Researcher: The target is a bacterial ricin B lectin domain-containing protein, with this sequence: MDPRTDSSRVRIKNIKSGKYLSVQGDYSNWLNDDASLTIREWLNLSPLKSPQVWRILQKSDNSWIMLNQNSCLLASIRARSQANDAIAIQYHIQNVSEEFQHWNFELLENGNFLIKNVHSHKYIGPQCRSTENDHYCIQWDSQILEDSYQEWTFEKI

The starting minibinder is: MSEKEKKMEEALEKLDEELVELAEEYLSMPPGDLGSDPESRKTLKKIYKEARKLRKKMSEFYQ

Here is the predicted structure of the unmutated complex.
Amino acid sequence: MDPRTDSSRVRIKNIKSGKYLSVQGDYSNWLNDDASLTIREWLNLSPLKSPQVWRILQKSDNSWIMLNQNSCLLASIRARSQANDAIAIQYHIQNVSEEFQHWNFELLENGNFLIKNVHSHKYIGPQCRSTENDHYCIQWDSQILEDSYQEWTFEKI
Amino acid sequence: MSEKEKKMEEALEKLDEELVELAEEYLSMPPGDLGSDPESRKTLKKIYKEARKLRKKMSEFYQ
């Protein structure tokens, strides 16, 4: 589905790994501020309690937030970094002008999306192009690679 | 499904509705840097406190 036109609850699937954008660890960390985002196998939990369930809500024509339903926190980039390899986290809301918590979605010809940080203009993917369960996600410059590690789809719940 | 599980899901659905409303309040705040005044900061602080309350309520369902 297209997150730019639908605010339904979604899971966000990484193309290379087939795994979902999640929060590292278990329930003891899933509600924590500054917790790292990861790719993780589908969790058999109620959508209402899953760290893999997001709401994508529009701020402006080219800016959205990605709200983690379980934690009530926003997908963000640690330390407001503009560097490659900076870690994606969930973090409490800041002033609405803080673009490190804002995202844009770019549709590719193959139907997949890139998830771009408004502040850094970098794209989310698993660190080191990993497919390992619960591996950290980071931002990095756009990379046109056959492995599609920066490519995502949105699955309506 | 047990009665306890049904009540839990109903409570969580209400919390999800509150979360969406809170997020929409955040998104409707005055424009960016020029909108950062004392009233906007007070509103943001309120929204943050309400979000923390929601997180605490959600954590009670893991116990």

Modeller: None of these binders has been made or tested, so every structure and outcome is a prediction.

Researcher: The first trial changes binder tyrosine 48 to lysine. In helix 2, the tyrosine rests against target His92.

Modeller: It ranks better and becomes the incumbent. Lysine also lies against His92, so the ring seems unnecessary, although the contacts don't explain the gain.

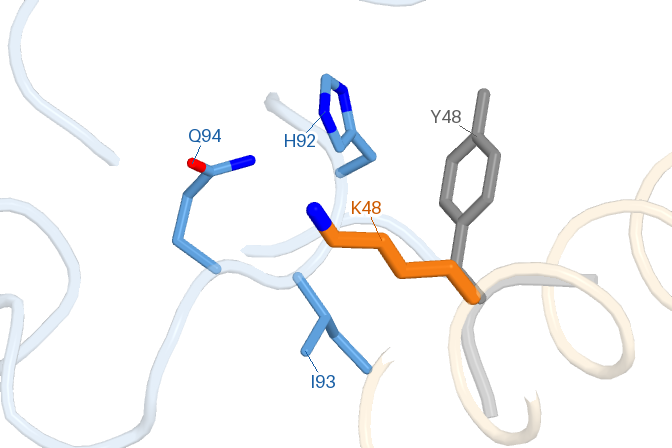
Tyrosine 48 to lysine near target His92, Ile93 and Gln94, with the old side chain gray, the new one orange and target residues blue. Throughout, dashed lines are the polar contacts of just the one model drawn; the discussion ignores those that don't recur across predictions.

Researcher: What about tyrosine 26 to glutamine? This helix 1 tyrosine touches target Leu74, Ile93 and Val96 and hydrogen bonds to His102.

Modeller: The variant ranks far worse, with no reliable placement on the target. Glutamine can hydrogen bond, but probably cannot replace a broad ring against those hydrophobic side chains.

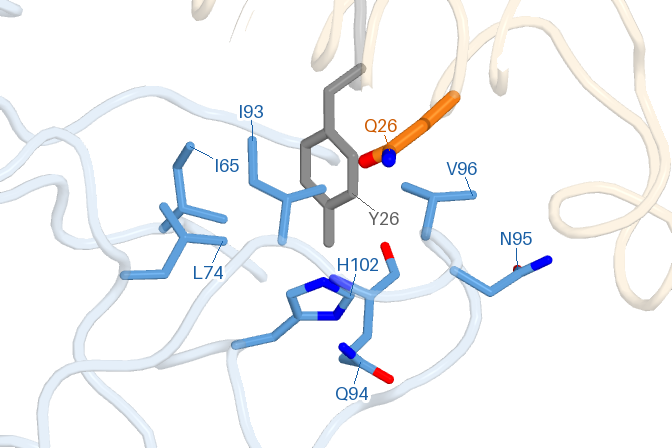
Tyrosine 26 to glutamine, overlaid on the earlier pose, near target Leu74, Ile93, Val96 and His102.

Researcher: Next come leucine 19 to phenylalanine and leucine 27 to alanine, both in helix 1. The first contacts target Leu67, Gln69 and Cys72, the second Leu57, Lys59 and Ile65.

Modeller: The pair is predicted to bind more tightly and is carried forward. Phe19 covers target Leu67 and Cys72. Ala27 touches Lys59, and both its backbone and that of binder Met29 hydrogen bond to target Ser60. The smaller side chain may let the backbone approach, but neither edit can be credited alone.

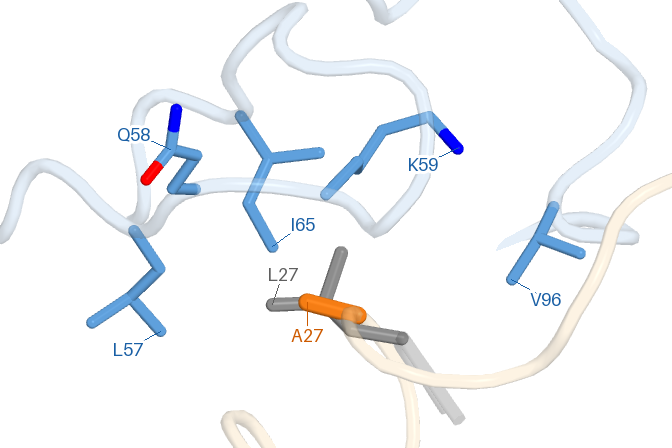
Leucine 27 to alanine beside target Leu57, Lys59 and Ile65.

Researcher: And tyrosine 62 to glutamate? Near the end of helix 2, the tyrosine meets target Tyr27, Leu31 and Lys49, hydrogen bonding to Asn70 and the Lys49 backbone.

Modeller: Predicted binding is weaker. Glutamate only grazes Leu31, Lys49 and Asn70. A negative charge near lysine apparently cannot make up for the ring's packing and hydrogen bonds.

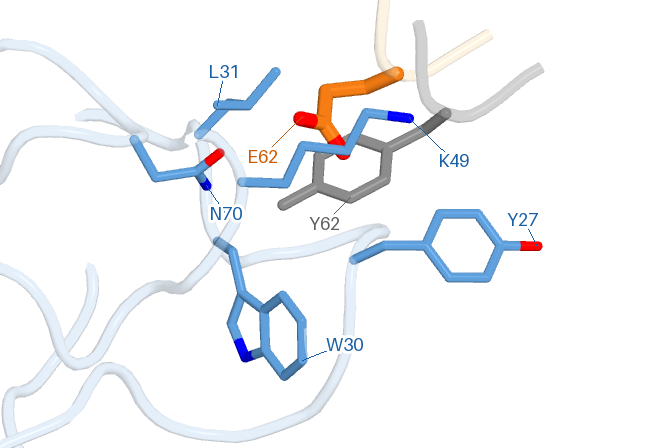
Tyrosine 62 to glutamate among target Tyr27, Leu31, Lys49 and Asn70.

Researcher: How does tyrosine 26 to lysine fare? The ring now sits on target Ile65, Ile93 and Val96, with a hydrogen bond to the Gln94 backbone.

Modeller: It ranks far worse, and the binder's position becomes uncertain. A flexible, charged chain is probably a poor match for this hydrophobic patch.

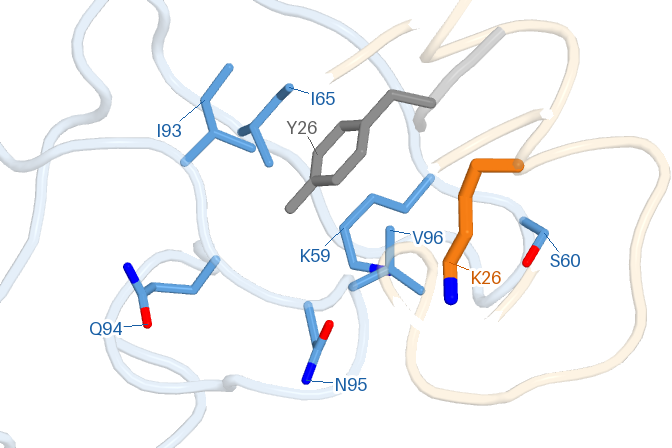
Tyrosine 26 to lysine, overlaid on the earlier pose, near target Ile65, Ile93 and Val96.

Researcher: Suppose we combine aspartate 16 to serine with tyrosine 26 to tryptophan. The aspartate, in helix 1, forms a salt bridge with target Arg55 and touches Gln69; the tyrosine occupies that same patch.

Modeller: The ranking is about the same, so the incumbent stays. Trp26 lies on target Ile93, Asn95 and Val96. Ser16 makes little contact, but binder Glu17 takes over the salt bridge. Another aromatic ring seems tolerable, though the edits could be offsetting each other.

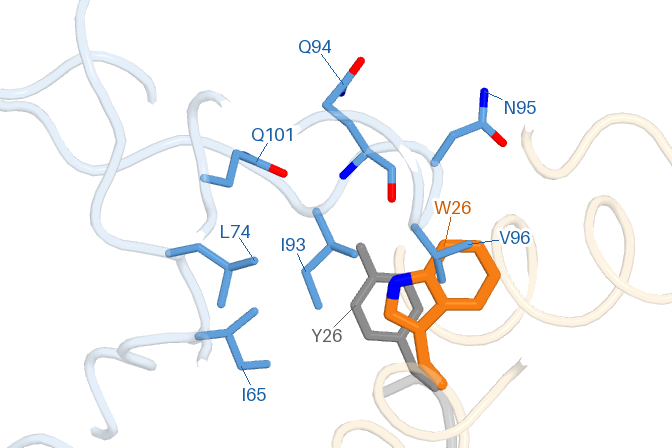
Tyrosine 26 to tryptophan beside target Ile93, Asn95 and Val96.

Researcher: Now arginine 55 to glutamine, with tyrosine 62 to glutamate. The binder's Arg55, in helix 2, contacts target Ser71 and hydrogen bonds to its backbone; Tyr62 bridges target Tyr27, Leu31, Lys49 and Asn70.

Modeller: Together they are predicted to bind far more weakly. Both replacements merely brush the target. The drop exceeds that for Glu62 alone, suggesting that losing the arginine's reach adds a cost.

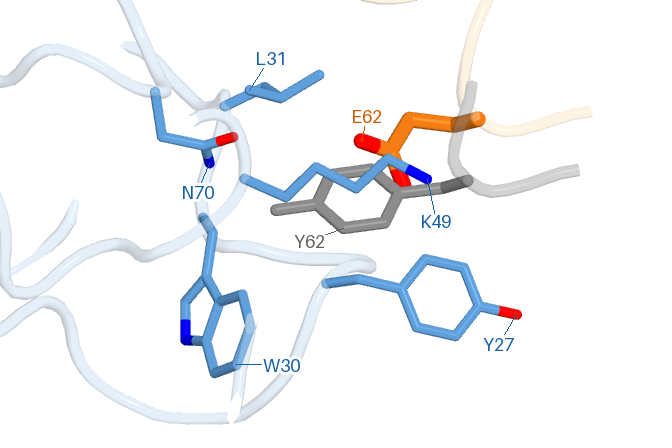
Tyrosine 62 to glutamate near target Tyr27, Leu31 and Lys49.

Researcher: What of tyrosine 26 to tryptophan with phenylalanine 61 to aspartate? Tyr26 covers target Ile65, Ile93 and Val96, while Phe61, in helix 2, leans on target Lys49.

Modeller: This ranks far worse. Trp26 keeps the tyrosine's contacts and Asp61 still touches Lys49, but binder Met58 loses target Leu48. Since tryptophan was tolerated in another pairing, suspicion falls on trading the ring at 61 for a small charged group, though that edit isn't isolated.

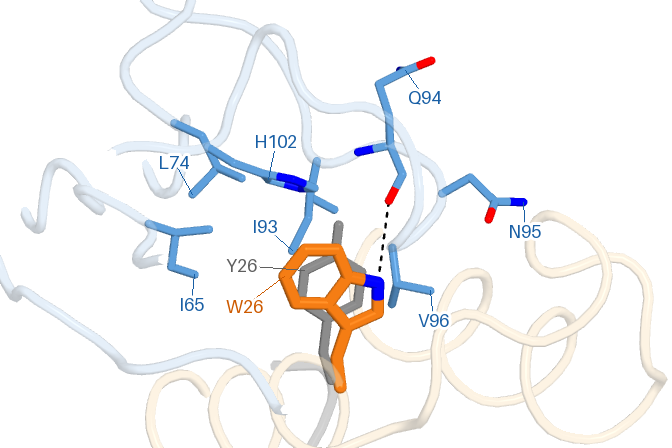
Tyrosine 26 to tryptophan against target Ile65, Ile93, Gln94 and Val96.

Researcher: Take tyrosine 26 to methionine and leucine 34 to methionine. Tyr26 has its usual partners, and Leu34, in the binder's loop, skims target Asn95 and Ser97.

Modeller: Predicted binding falls sharply. Met34 gains a backbone hydrogen bond to target Ser97, but Met26 retains only Ile93. Hydrophobicity without a ring may be insufficient at 26, although the loop edit could contribute.

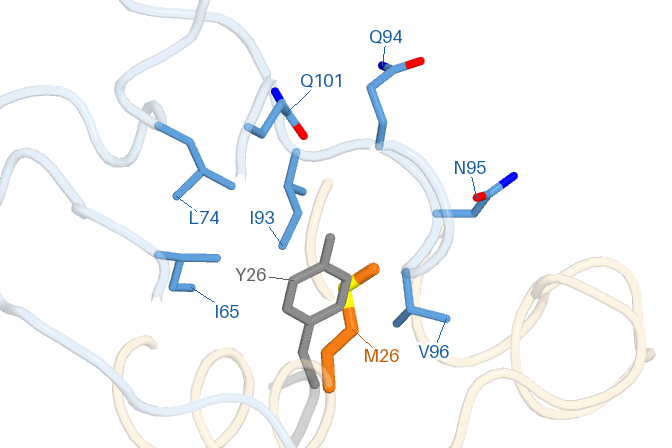
Tyrosine 26 to methionine near target Ile65, Ile93 and Val96.

Researcher: How about phenylalanine 19 to histidine with lysine 48 to glutamate? Phe19 covers target Leu67 and Cys72, and Lys48 now only brushes target His92 and Ile93.

Modeller: That combination ranks worse. Glu48 rests on His92, while His19 keeps Cys72 and hydrogen bonds to the target's Gln69 backbone but loses Leu67. Poorer hydrophobic cover is a plausible cause, as is the charge reversal.

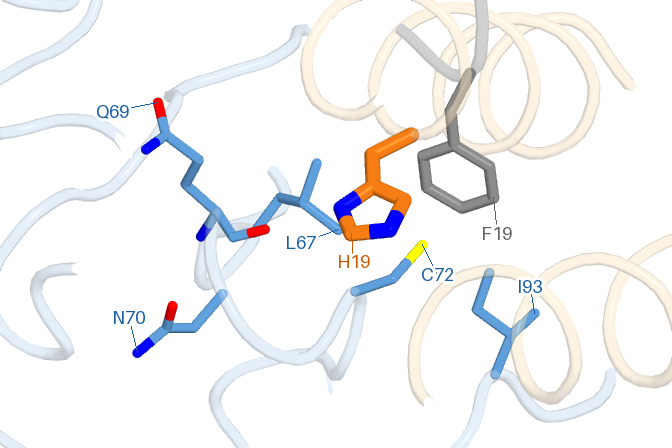
Phenylalanine 19 to histidine beside target Leu67, Gln69 and Cys72.

Researcher: And tyrosine 26 to arginine, replacing the ring on target Ile65, Ile93 and Val96?

Modeller: It ranks far worse, and no trustworthy binding position emerges. Arginine has a flat end, but its charge likely suits this patch no better than lysine's.

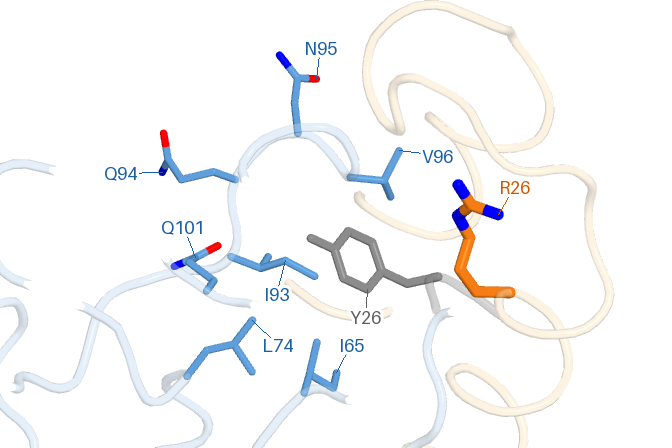
Tyrosine 26 to arginine, overlaid on the earlier pose, near target Ile65, Ile93 and Val96.

Researcher: Consider glutamate 13 to aspartate with phenylalanine 19 to tyrosine. Glu13, in helix 1, forms a salt bridge with target Arg9; Phe19 sits on target Leu67 and Cys72.

Modeller: The design is predicted to bind more weakly. Yet Asp13 keeps the bridge, and Tyr19 keeps both contacts while hydrogen bonding to the Cys72 backbone. The contacts don't account for the loss.

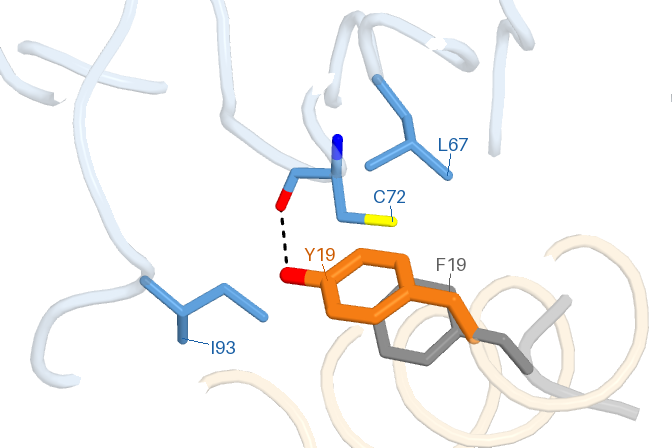
Phenylalanine 19 to tyrosine beside target Leu67, Cys72 and Ile93.

Researcher: What happens with aspartate 16 to serine and methionine 29 to leucine? Asp16 pairs with target Arg55 and touches Gln69. Met29, in the loop, contacts target Val96 and hydrogen bonds through its backbone to Ser60.

Modeller: Tighter binding is predicted, making this the incumbent. Leu29 preserves both contacts, and binder Glu17 again picks up target Arg55 as Ser16 lets go. The less flexible leucine or the relocated bridge might help; the trial cannot separate them.

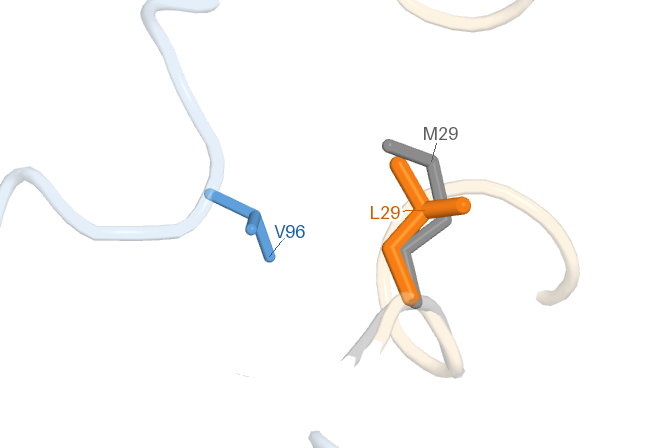
Methionine 29 to leucine beside target Val96.

Researcher: Then glutamate 13 to arginine, at the salt bridge with target Arg9?

Modeller: The ranking hardly moves, and the edit isn't kept. Arg13 loses the bridge and just grazes target Leu48. That pairing seems to contribute little, perhaps because water competes for the charges.

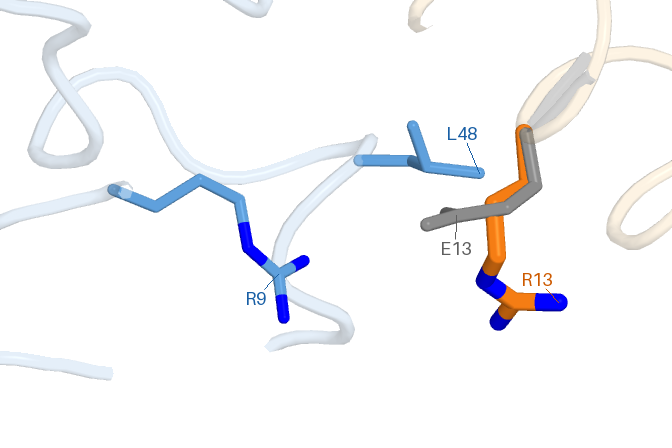
Glutamate 13 to arginine near target Arg9 and Leu48.

Researcher: And glutamate 13 to glutamine with leucine 44 to valine? Glu13 pairs with target Arg9, while Leu44, in helix 2, lies along target Ile93, Gln94 and Asn95.

Modeller: Predicted binding is essentially unchanged, so the incumbent stands. Gln13 rests on target Leu48, and the shorter Val44 scarcely reaches Gln94 and Asn95. Both positions appear to have some latitude.

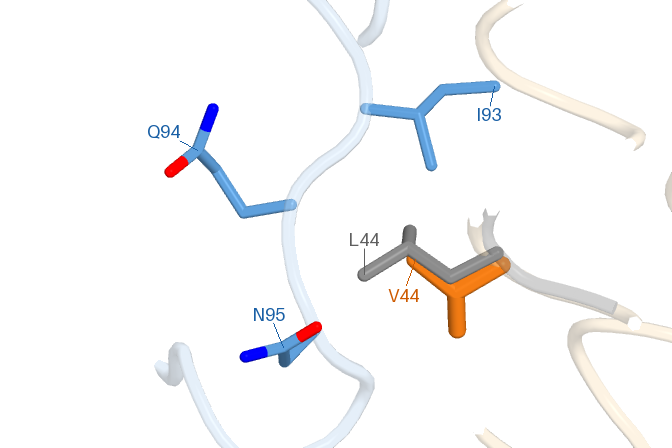
Leucine 44 to valine beside target Ile93, Gln94 and Asn95.

Researcher: What about serine 40 to leucine with arginine 55 to glutamine, both in helix 2? Ser40 has no consistent target contact, and binder Arg55 holds target Ser71.

Modeller: This ranks worse. Leu40 finds no steady partner either. Gln55 hydrogen bonds to the target backbone at Ser71 and Cys72, but binder Ile47 and Leu54 lose target Ile93 and Cys72, respectively. Arginine may seat the helix better, though Leu40 could share the blame.

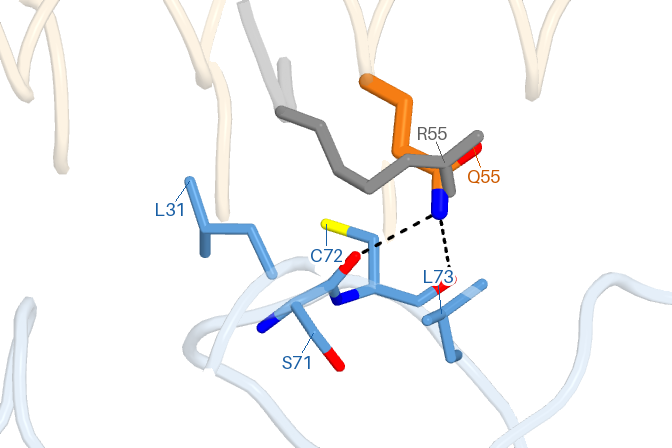
Arginine 55 to glutamine near target Ser71, Cys72 and Leu73.

Researcher: Which design comes out best overall?

Modeller: The one carrying Ser16, Phe19, Ala27, Leu29 and Lys48. It ranks far better than the start, with a confidently predicted interface. Its sequence is: MSEKEKKMEEALEKLSEEFVELAEEYASLPPGDLGSDPESRKTLKKIKKEARKLRKKMSEFYQ

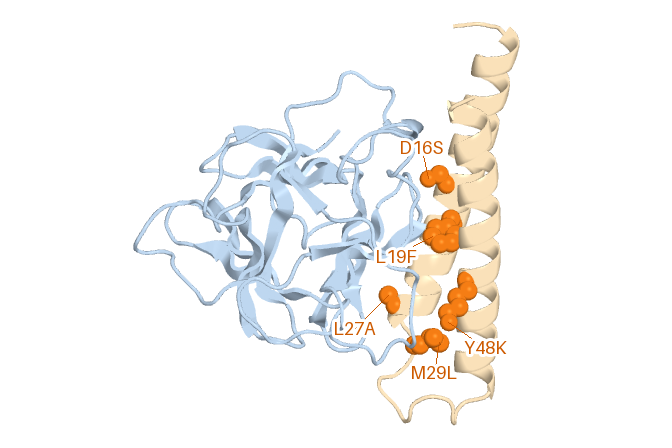
The final complex, with the target pale blue, the binder pale orange and side chains that differ from the start as orange spheres.

Researcher: So what does this target want from a binder?

Modeller: The predictions favor aromatic anchors: Tyr26 on target Ile65, Ile93 and Val96, and Tyr62 among target Tyr27, Leu31, Lys49 and Asn70. With less certainty, because the edits came in pairs, they favor Phe19 over target Leu67 and Cys72, Phe61 by Lys49, and the binder's Arg55 reaching Ser71. A small residue at 27 and leucine at 29 accompany backbone hydrogen bonds to target Ser60, while binder Glu17 can stand in for Asp16 opposite target Arg55. Position 13 tolerates either charge, and 48 does better with lysine than tyrosine.

The predictions argue against non-aromatic side chains at 26 and against swapping the rings at 61 and 62 for acids. Nor does a new hydrogen bond guarantee a gain: the designs with His19 or Tyr19 each add one there and still rank worse.